# A nanobody against the ribosomal maturation protein DarP

The target is dual-action ribosomal maturation protein DarP from Aliidiomarina, possibly a single domain of it: MANPNQPGNEPKAERPNKSQIKREMAALHDIAVRLVDLSDGATKKMPLSDELENAVVLARRIRNTREGYRRQLQLVTKLLRANNHDEILQALDGLQRSGDQENARFHALERWRDRILDEGDDAIQGFIDNYPETDRQKVRQLVRKAKKEQAENKPPAAFRELFKYLREVSA

The starting binder is a nanobody (VHH): EVQLVESGGGLVQTGGSLRLSCTASGSGFDFSFMGWYRQVPGTQYELVAGISRNGLTLYEDSVKGRFTISRDNAKNTLYLQMNSLKPEDTGMYYCAGYDDRTDRDSWGQGTQVTVSS

Folding the sequences together gives this model.
């Protein structure tokens, strides 16, 4: 007669050892810090229970209280361990990628500004090919103003204004 | 918070050279443009040399060919190599940085350059 409860017939999830538990707690603490560092608006978009969200918001509010902050952060970490922290981590990683994309966009616009100032009409046409609503005459005017400011040794106000315009029209 | 600290100024004879340095320290800054400015007596600052994050340079006409601006983005440091110095190059030189993201300027305290005949 076969034994229906035979051990080892189906693999069990691995038990964590002491080093694995320590790494898991450090990772949960990192998630807790990342949550507290979010804005209030970003926090509302996270997949947090009401209890966890309230704990995060309180930790943010009392951040200047060294002992109170530390204890509140421990509470957030504990709540993370008891809940669906993998989903929270995935949401946090998505926000980081969005921030990296925005930085890359800003630096690309800085490169366009530099090219426009250095190469003139060829670079302006290249930018318009990517952003057709760009006002060519306004860009030319800003380039002329920047060249005049340089010739007069003035602070580069048109250099800054050109970036602001490129940012606006590429939004 | 960011702090800009200049160094390398001093007294030098006509025809001599100086190298100015400006190191940015702190956090939360990302300078799109950095420059060396000399203050005109009164209230106006004049751009002596400037450089964008990507290496686009601007020079005052009177220093072209004599001065070279550069930046090391990894060290957050701006340089001005000043060769063939003339008495009219005498002045207080300020390092400044501009951050397109925040639309904020940061200025150093200045370093004196004096060129004697």
């Amino acid at each position: 007669m076969a034994n229906p409860n035979q051990p080892g017939n189906e693999p069990k999830a691995e038990r964590p050892n002491k080093s694995q538990i320590k790494r898991e707690m450090a990772a949960l603490h990192d998630i807790a810090v990342r949550l507290v560092d979010l804005s209030d608006g970003a926090t509302k978009k996270m997949p947090l229970s009401d209890e966890l969200e309230n704990a995060v918001v309180l930790a943010r509010r009392i951040r200047n209280t060294r002992e109170g902050y530390r204890r509140q952060l421990q509470l957030v970490t504990k709540l993370l361990r008891a809940n669906n922290h993998d989903e929270i981590l995935q949401a946090l990683d998505g926000l980081q990628r969005s921030g990296d994309q925005e930085n890359a966009r800003f630096h690309a616009l800085e490169r366009w500004r530099d090219r426009i100032l250095d190469e003139g009409d060829d670079a302006i046409q290249g930018f318009i090919d990517n952003y057709p609503e760009t006002d060519r005459q306004k860009v030319r005017q800003l380039v002329r103003k920047a060249k005049k400011e340089q010739a007069e040794n003035k602070p580069p106000a048109a250099f800054r204004e050109l970036f602001k315009y490129l940012r606006e029209v590429s939004a | 918070e960011v702090q800009l600290v200049e160094s390398g100024g001093g007294l030098v004879q006509t025809g001599g050279s100086l190298r100015l340095s400006c190191t940015a320290s702190g956090s939360g800054f990302d300078f799109s443009f950095m420059g060396w400015y000399r203050q005109v007596p009164g209230t106006q600052y004049e751009l002596v040399a400037g450089i964008s994050r990507n290496g686009l340079t601007l020079y005052e006409d009177s220093v072209k060919g004599r001065f070279t601006i550069s930046r090391d983005n990894a060290k957050n440091t701006l340089y001005l190599q000043m060769n063939s110095l003339k008495p009219e190059d005498t002045g207080m030189y300020y390092c400044a940085g501009y951050d397109d993201r925040t639309d904020r300027d940061s200025w150093g305290q200045g370093t004196q350059v004096t060129v004697s005949s």

The site on DarP is mostly helical. One stretch, from Asn103 to Asp118, presents the acids Glu110 and Asp114 among aromatic, aliphatic and basic side chains. Another, from Lys147 to Arg167, includes a loop carrying Asn153 and Pro156, followed by Phe159, Arg160, Phe163 and Lys164. Residues are numbered sequentially along each chain, not by an antibody scheme.

All structures and binding effects here are computed, reflecting how a structure prediction model judges the interface, and none is measured. Each mutant is made from and compared with the current lead, which at first is the starting nanobody.

## CDR1 and CDR2 beside Glu110 and Asp114

The first mutant combines S32Q in CDR1 with S52H in CDR2. The binder's Ser32 hydrogen-bonds to the target's Glu110, and its Ser52 to the target's Asp114. Predicted binding is greatly reduced, and the model cannot place the mutant reliably. Larger side chains may not fit where the short hydroxyls sit, though the two effects cannot be separated.

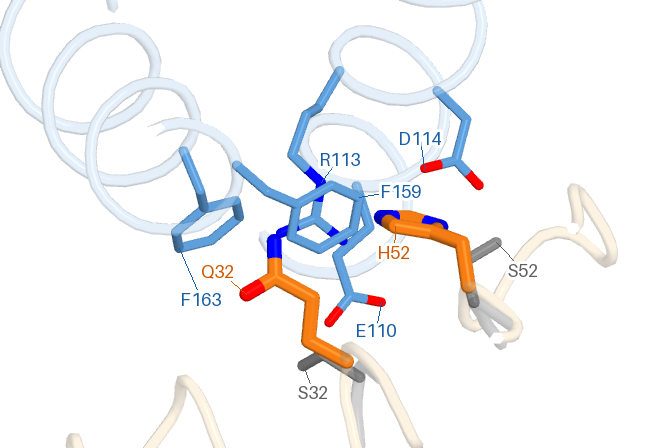
S32Q and S52H are overlaid on the lead's pose near Glu110, Arg113 and Asp114, with old side chains gray, new ones orange and target residues blue. In every panel, a dashed line is a polar contact in that particular model; the text counts only contacts that most of the models share.

S32D changes only the serine that bonds to the target's Glu110. It is expected to hurt badly, and no dependable binding geometry emerges. Aspartate probably sets a negative charge against the glutamate while removing a hydrogen-bond donor.

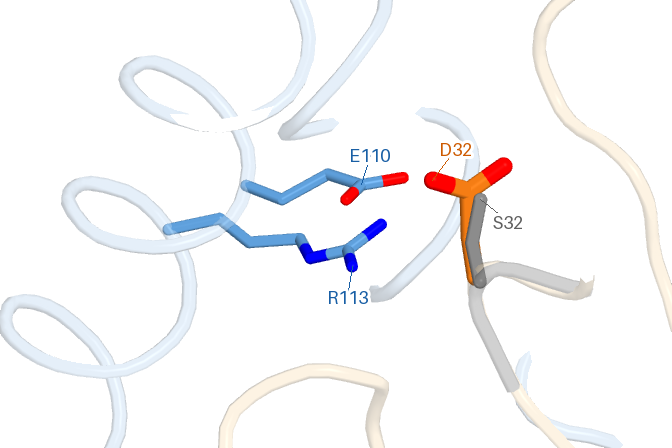
S32D is overlaid on the lead's pose beside target Glu110 and Arg113.

In CDR2, L56D replaces a leucine that rests against the target's Asp114 and Leu117. Predicted binding falls sharply, leaving the placement uncertain. A carboxylate would plausibly repel Asp114 and offer Leu117 little nonpolar surface.

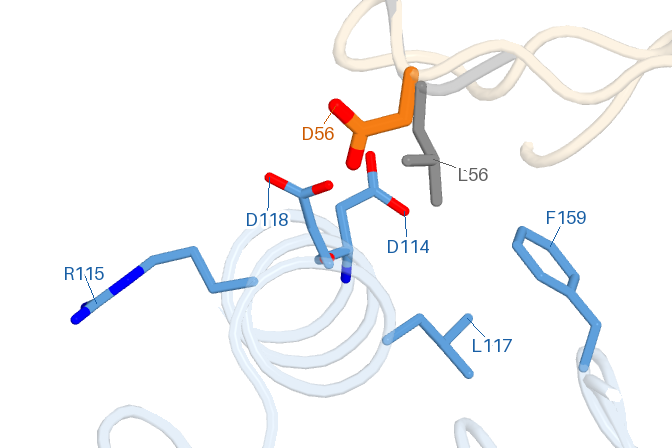
L56D is overlaid on the lead's pose near target Asp114, Leu117 and Asp118.

## Aromatic contacts and CDR3

F33Y adds a hydroxyl to the CDR1 ring that lies against the target's Pro156 and Phe159. Predicted binding is much reduced, and the model settles on no trustworthy complex. This nonpolar patch may lack either room or a partner for the hydroxyl.

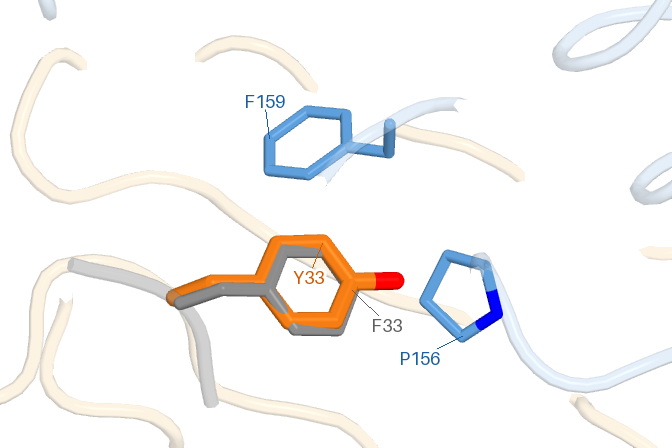
F33Y is shown with target Pro156 and Phe159.

In CDR3, R101K replaces an arginine that hydrogen-bonds to the target's Asn103 and leans on Phe106. The substitution is expected to hurt greatly, with no reliable pose. Lysine keeps the charge, so arginine's reach and its flat, hydrogen-bonding guanidinium group are likely what matter.

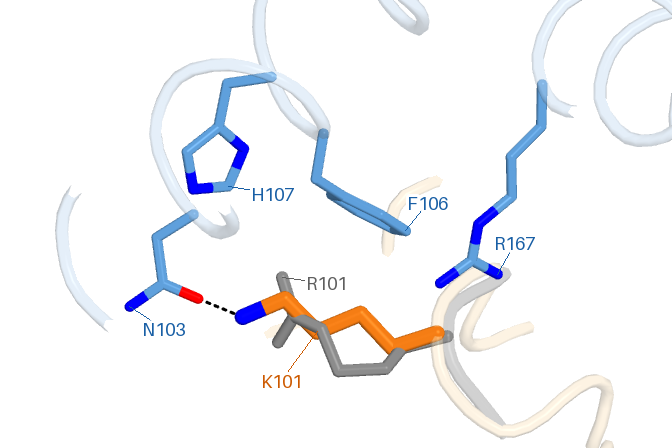
R101K is shown with target Asn103, Phe106 and His107.

D100A alters the neighboring binder residue, an aspartate that forms a salt bridge with the target's Arg113, touches Phe163 and sits close to Glu110. Predicted binding is greatly improved, and this mutant becomes the current lead. Ala100 keeps the Phe163 contact, while the binder's Ser32 gains a hydrogen bond to Arg113 and its Asn54 gains one to Asp114. Repulsion from Glu110, perhaps with the cost of burying a charge, seems to have outweighed the salt bridge. All later mutants carry Ala100.

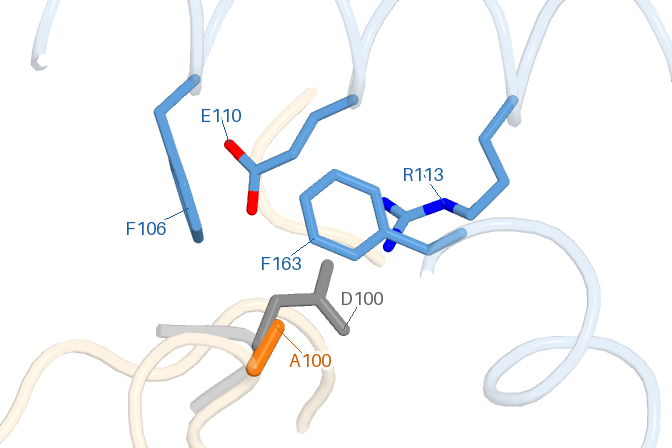
D100A is shown among target Phe106, Glu110, Arg113 and Phe163.

The next mutant pairs F33L with Y98F. The binder's Phe33 contacts the target's Pro156 and Phe159, and its Tyr98 lies along the target's Arg160. Together the substitutions are expected to hurt considerably. Both new residues keep those partners, and the framework's Glu60 even gains a hydrogen bond to the target's Asn153. The contacts do not explain the loss, and neither substitution can be singled out.

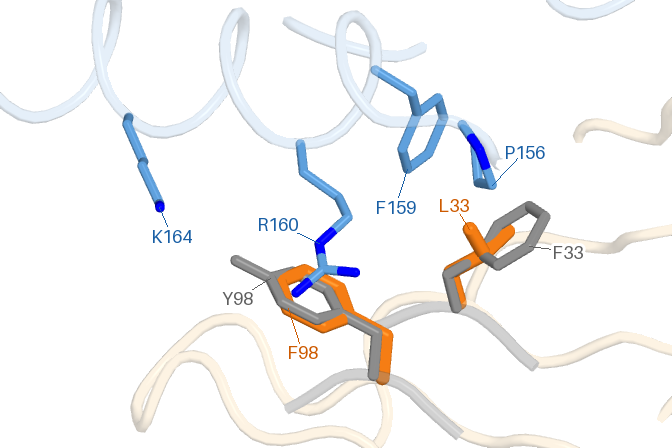
F33L and Y98F are shown with target Pro156, Phe159 and Arg160.

R101N puts a short amide in place of the arginine that reaches the target's Asn103 and Phe106. Predicted binding drops steeply, and the pose becomes uncertain. Asparagine can form hydrogen bonds but is probably too short to serve both partners.

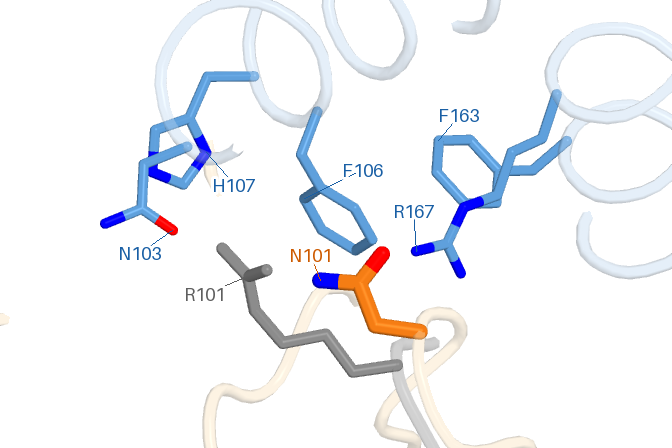
R101N is overlaid on the lead's pose near target Asn103 and Phe106.

## The center of the interface and its flanks

S32Q is now tried alone, on a lead whose Ser32 hydrogen-bonds to the target's Glu110 and Arg113. Predicted binding is strongly reduced. Gln32 keeps both bonds and also presses against Glu110, Arg113 and Phe163, while the binder's Asn54 loses its bond to Asp114. The contacts give no clear explanation, though the longer side chain may crowd the interface.

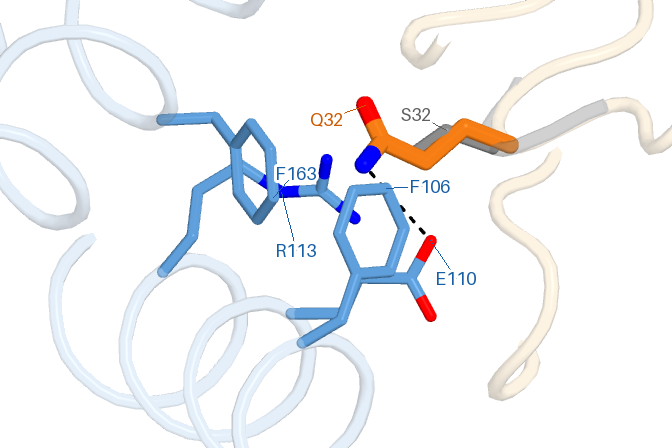
S32Q is shown among target Phe106, Glu110, Arg113 and Phe163.

S32W swaps the same serine, with its bonds to Glu110 and Arg113, for an indole. The expected harm is large, and the model finds no convincing placement. Tryptophan is probably too bulky for this polar spot.

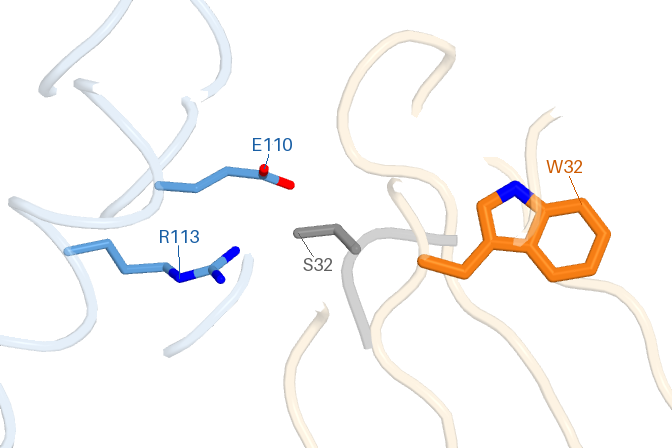
S32W is overlaid on the lead's pose beside target Glu110 and Arg113.

S32H and F33I change adjacent CDR1 residues, the serine bonded to the target's Glu110 and Arg113 and the ring against Pro156 and Phe159. Predicted binding is far weaker, with no dependable pose. Histidine may crowd its site and isoleucine may cover the nonpolar patch poorly, and either could be responsible.

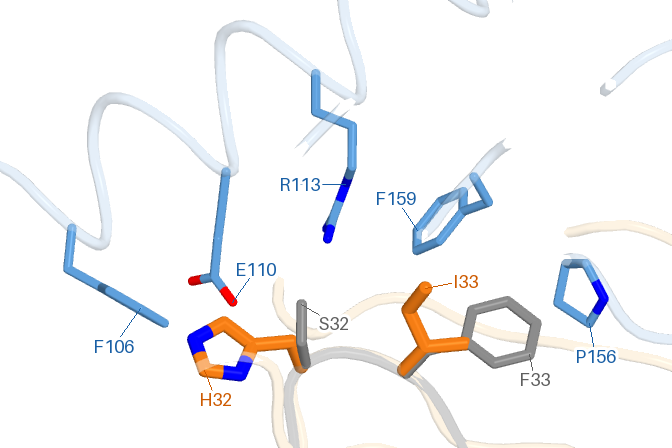
S32H and F33I are overlaid on the lead's pose near target Glu110, Arg113, Pro156 and Phe159.

In CDR2, R53L comes with L56I. The binder's Arg53 lies against the target's His107 and Glu110 and forms a salt bridge with the latter, while its Leu56 contacts Asp114 and Leu117. The pair is expected to hurt severely and cannot be positioned reliably. Losing the salt bridge is a plausible cause, but isoleucine's different branching may contribute.

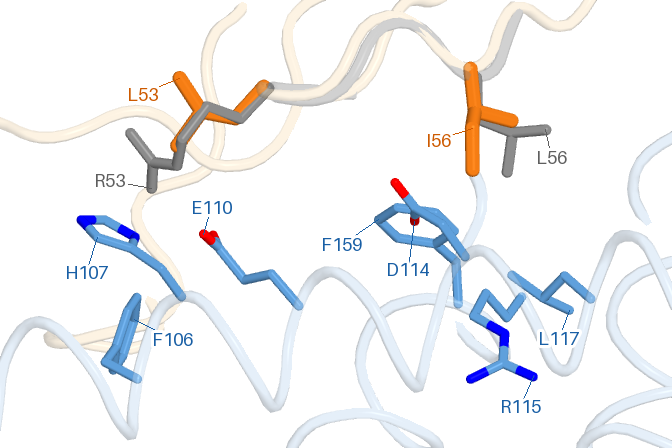
R53L and L56I are overlaid on the lead's pose near target His107, Glu110, Asp114 and Leu117.

Another double mutant joins S32T, at the serine bonded to the target's Glu110 and Arg113, with Y98G, at the tyrosine along Arg160. Predicted binding is heavily reduced, and the complex is uncertain. Glycine removes a whole ring and may loosen CDR3, so the result says little about threonine alone.

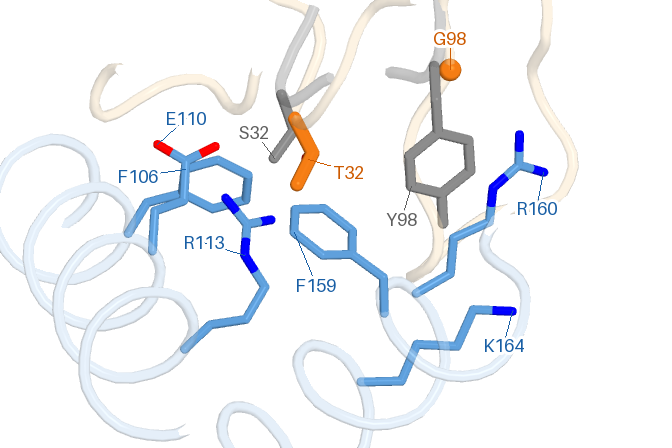
S32T and Y98G are overlaid on the lead's pose near target Glu110, Arg113 and Arg160.

## CDR3 and CDR2 side chains around the site

D103E lengthens the binder's acid that forms a salt bridge with the target's Lys164. Predicted binding is essentially unchanged, and the current lead stays. Glu103 keeps the bridge and also lies against the lysine, whose flexibility probably accommodates either length.

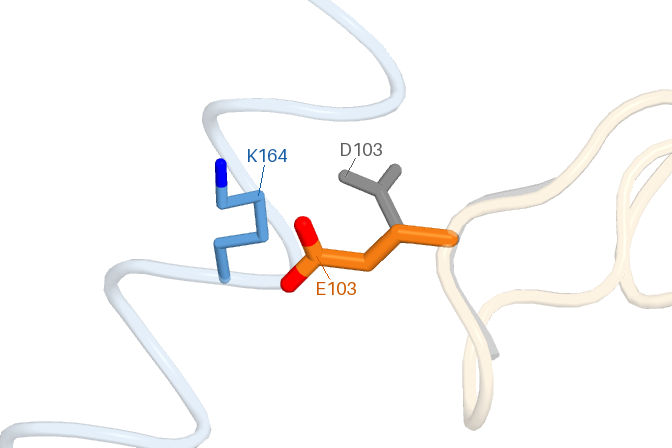
D103E is shown with target Lys164.

R101L places a nonpolar side chain where arginine engages the target's Asn103 and Phe106. It is expected to hurt substantially. Leu101 still touches Phe106 but cannot hydrogen-bond to Asn103. Taken with lysine and asparagine, this suggests that charge, polarity or nonpolar contact alone cannot replace arginine's combination of them.

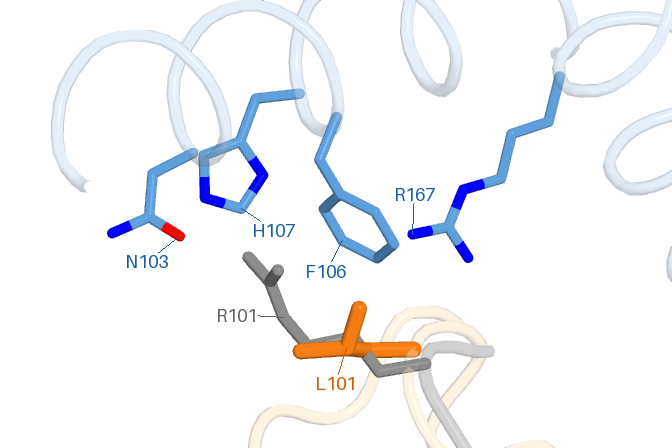
R101L is shown with target Asn103, Phe106 and His107.

L58I alters a CDR2 leucine in contact with the target's Gln150. Predicted binding stays about level, so the substitution is not carried forward. Ile58 meets the same glutamine, suggesting that this contact tolerates a change in branching.

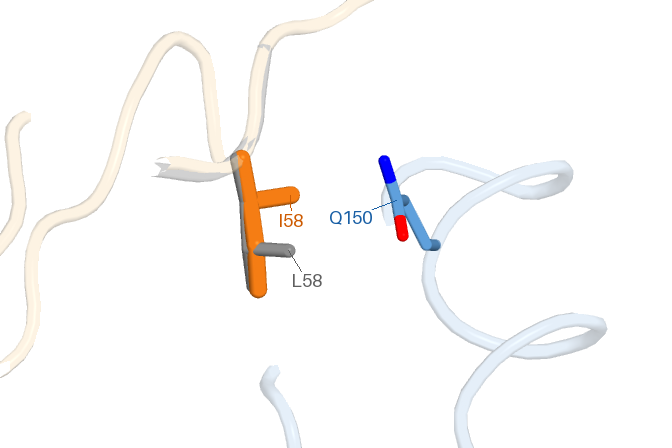
L58I is shown with target Gln150.

L56D is tried again, now alongside Ala100, replacing the leucine against the target's Asp114 and Leu117. Predicted binding is again greatly reduced, with no reliable placement. The likely conflict with Asp114 appears to persist in this background.

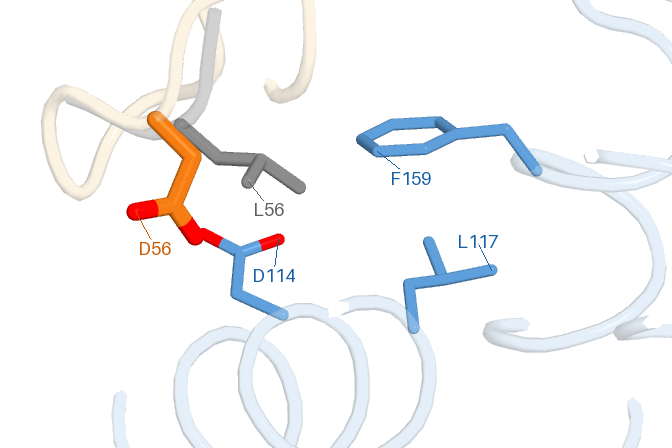
L56D is overlaid on the lead's pose near target Asp114, Leu117 and Phe159.

L56Y replaces that same leucine and comes with Y59N, at a binder tyrosine that only grazes the target's Gln150. Predicted binding is improved, and the mutant becomes the current lead. Tyr56 keeps Asp114 and Leu117 and extends to Asp118 and Phe159, while Asn59 remains marginal. In the framework, Leu47 gains contact with the target's Pro156 and Glu60 a hydrogen bond to Asn153, although the binder's Asn54 loses its bond to Asp114. The ring's broader coverage is a plausible cause, but neither substitution is tested alone.

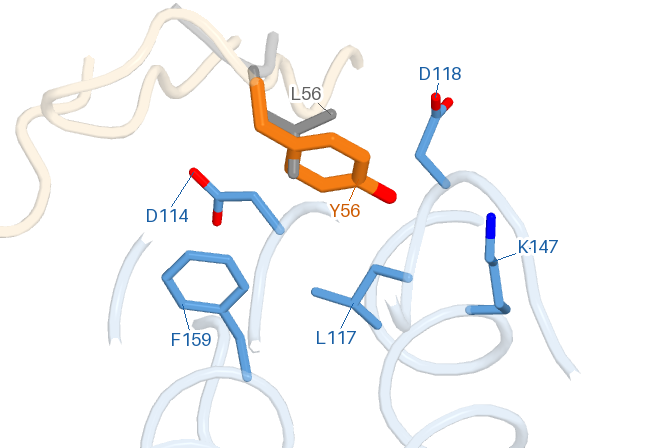
L56Y is shown among target Asp114, Leu117, Asp118 and Phe159.

## What DarP wants from a binder

The best design overall carries L56Y, Y59N and D100A. Its interface is modelled with confidence, and its predicted binding is greatly improved over the start.

Its sequence is: EVQLVESGGGLVQTGGSLRLSCTASGSGFDFSFMGWYRQVPGTQYELVAGISRNGYTLNEDSVKGRFTISRDNAKNTLYLQMNSLKPEDTGMYYCAGYDARTDRDSWGQGTQVTVSS

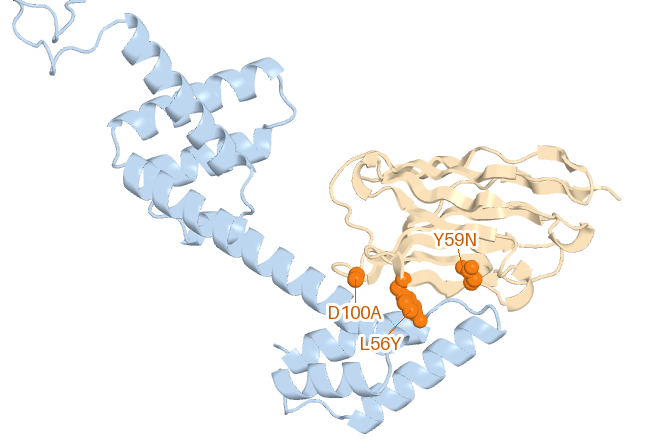
The final complex shows the target in pale blue, the binder in pale orange and the side chains that differ from the start as orange spheres.

The predictions favor keeping binder acids away from the target's Glu110 and Asp114. Aspartate is disfavored at binder positions 32, 56 and 100, even where it forms a salt bridge with Arg113. They favor alanine at 100, against Phe106 and Phe163, and the small hydroxyl of Ser32 for bonding to Glu110 and Arg113, where glutamine and tryptophan fare poorly.

They also favor Arg101 for the target's Asn103 and Phe106, and Phe33 for Pro156 and Phe159, where even an added hydroxyl is costly. Position 56 suits a large uncharged side chain, with tyrosine preferred in the company of Asn59. The binder's Ser52, Arg53 and Tyr98 are changed only in pairs, so the case for keeping them is less direct.

Binder acids do find partners on the target's basic flank, with Asp105 at Arg160 and either aspartate or glutamate at position 103 facing Lys164. Position 58 accepts leucine or isoleucine against Gln150. The framework's Glu46, Leu47 and Glu60 meet the target's Asn153 loop, but their contribution is untested.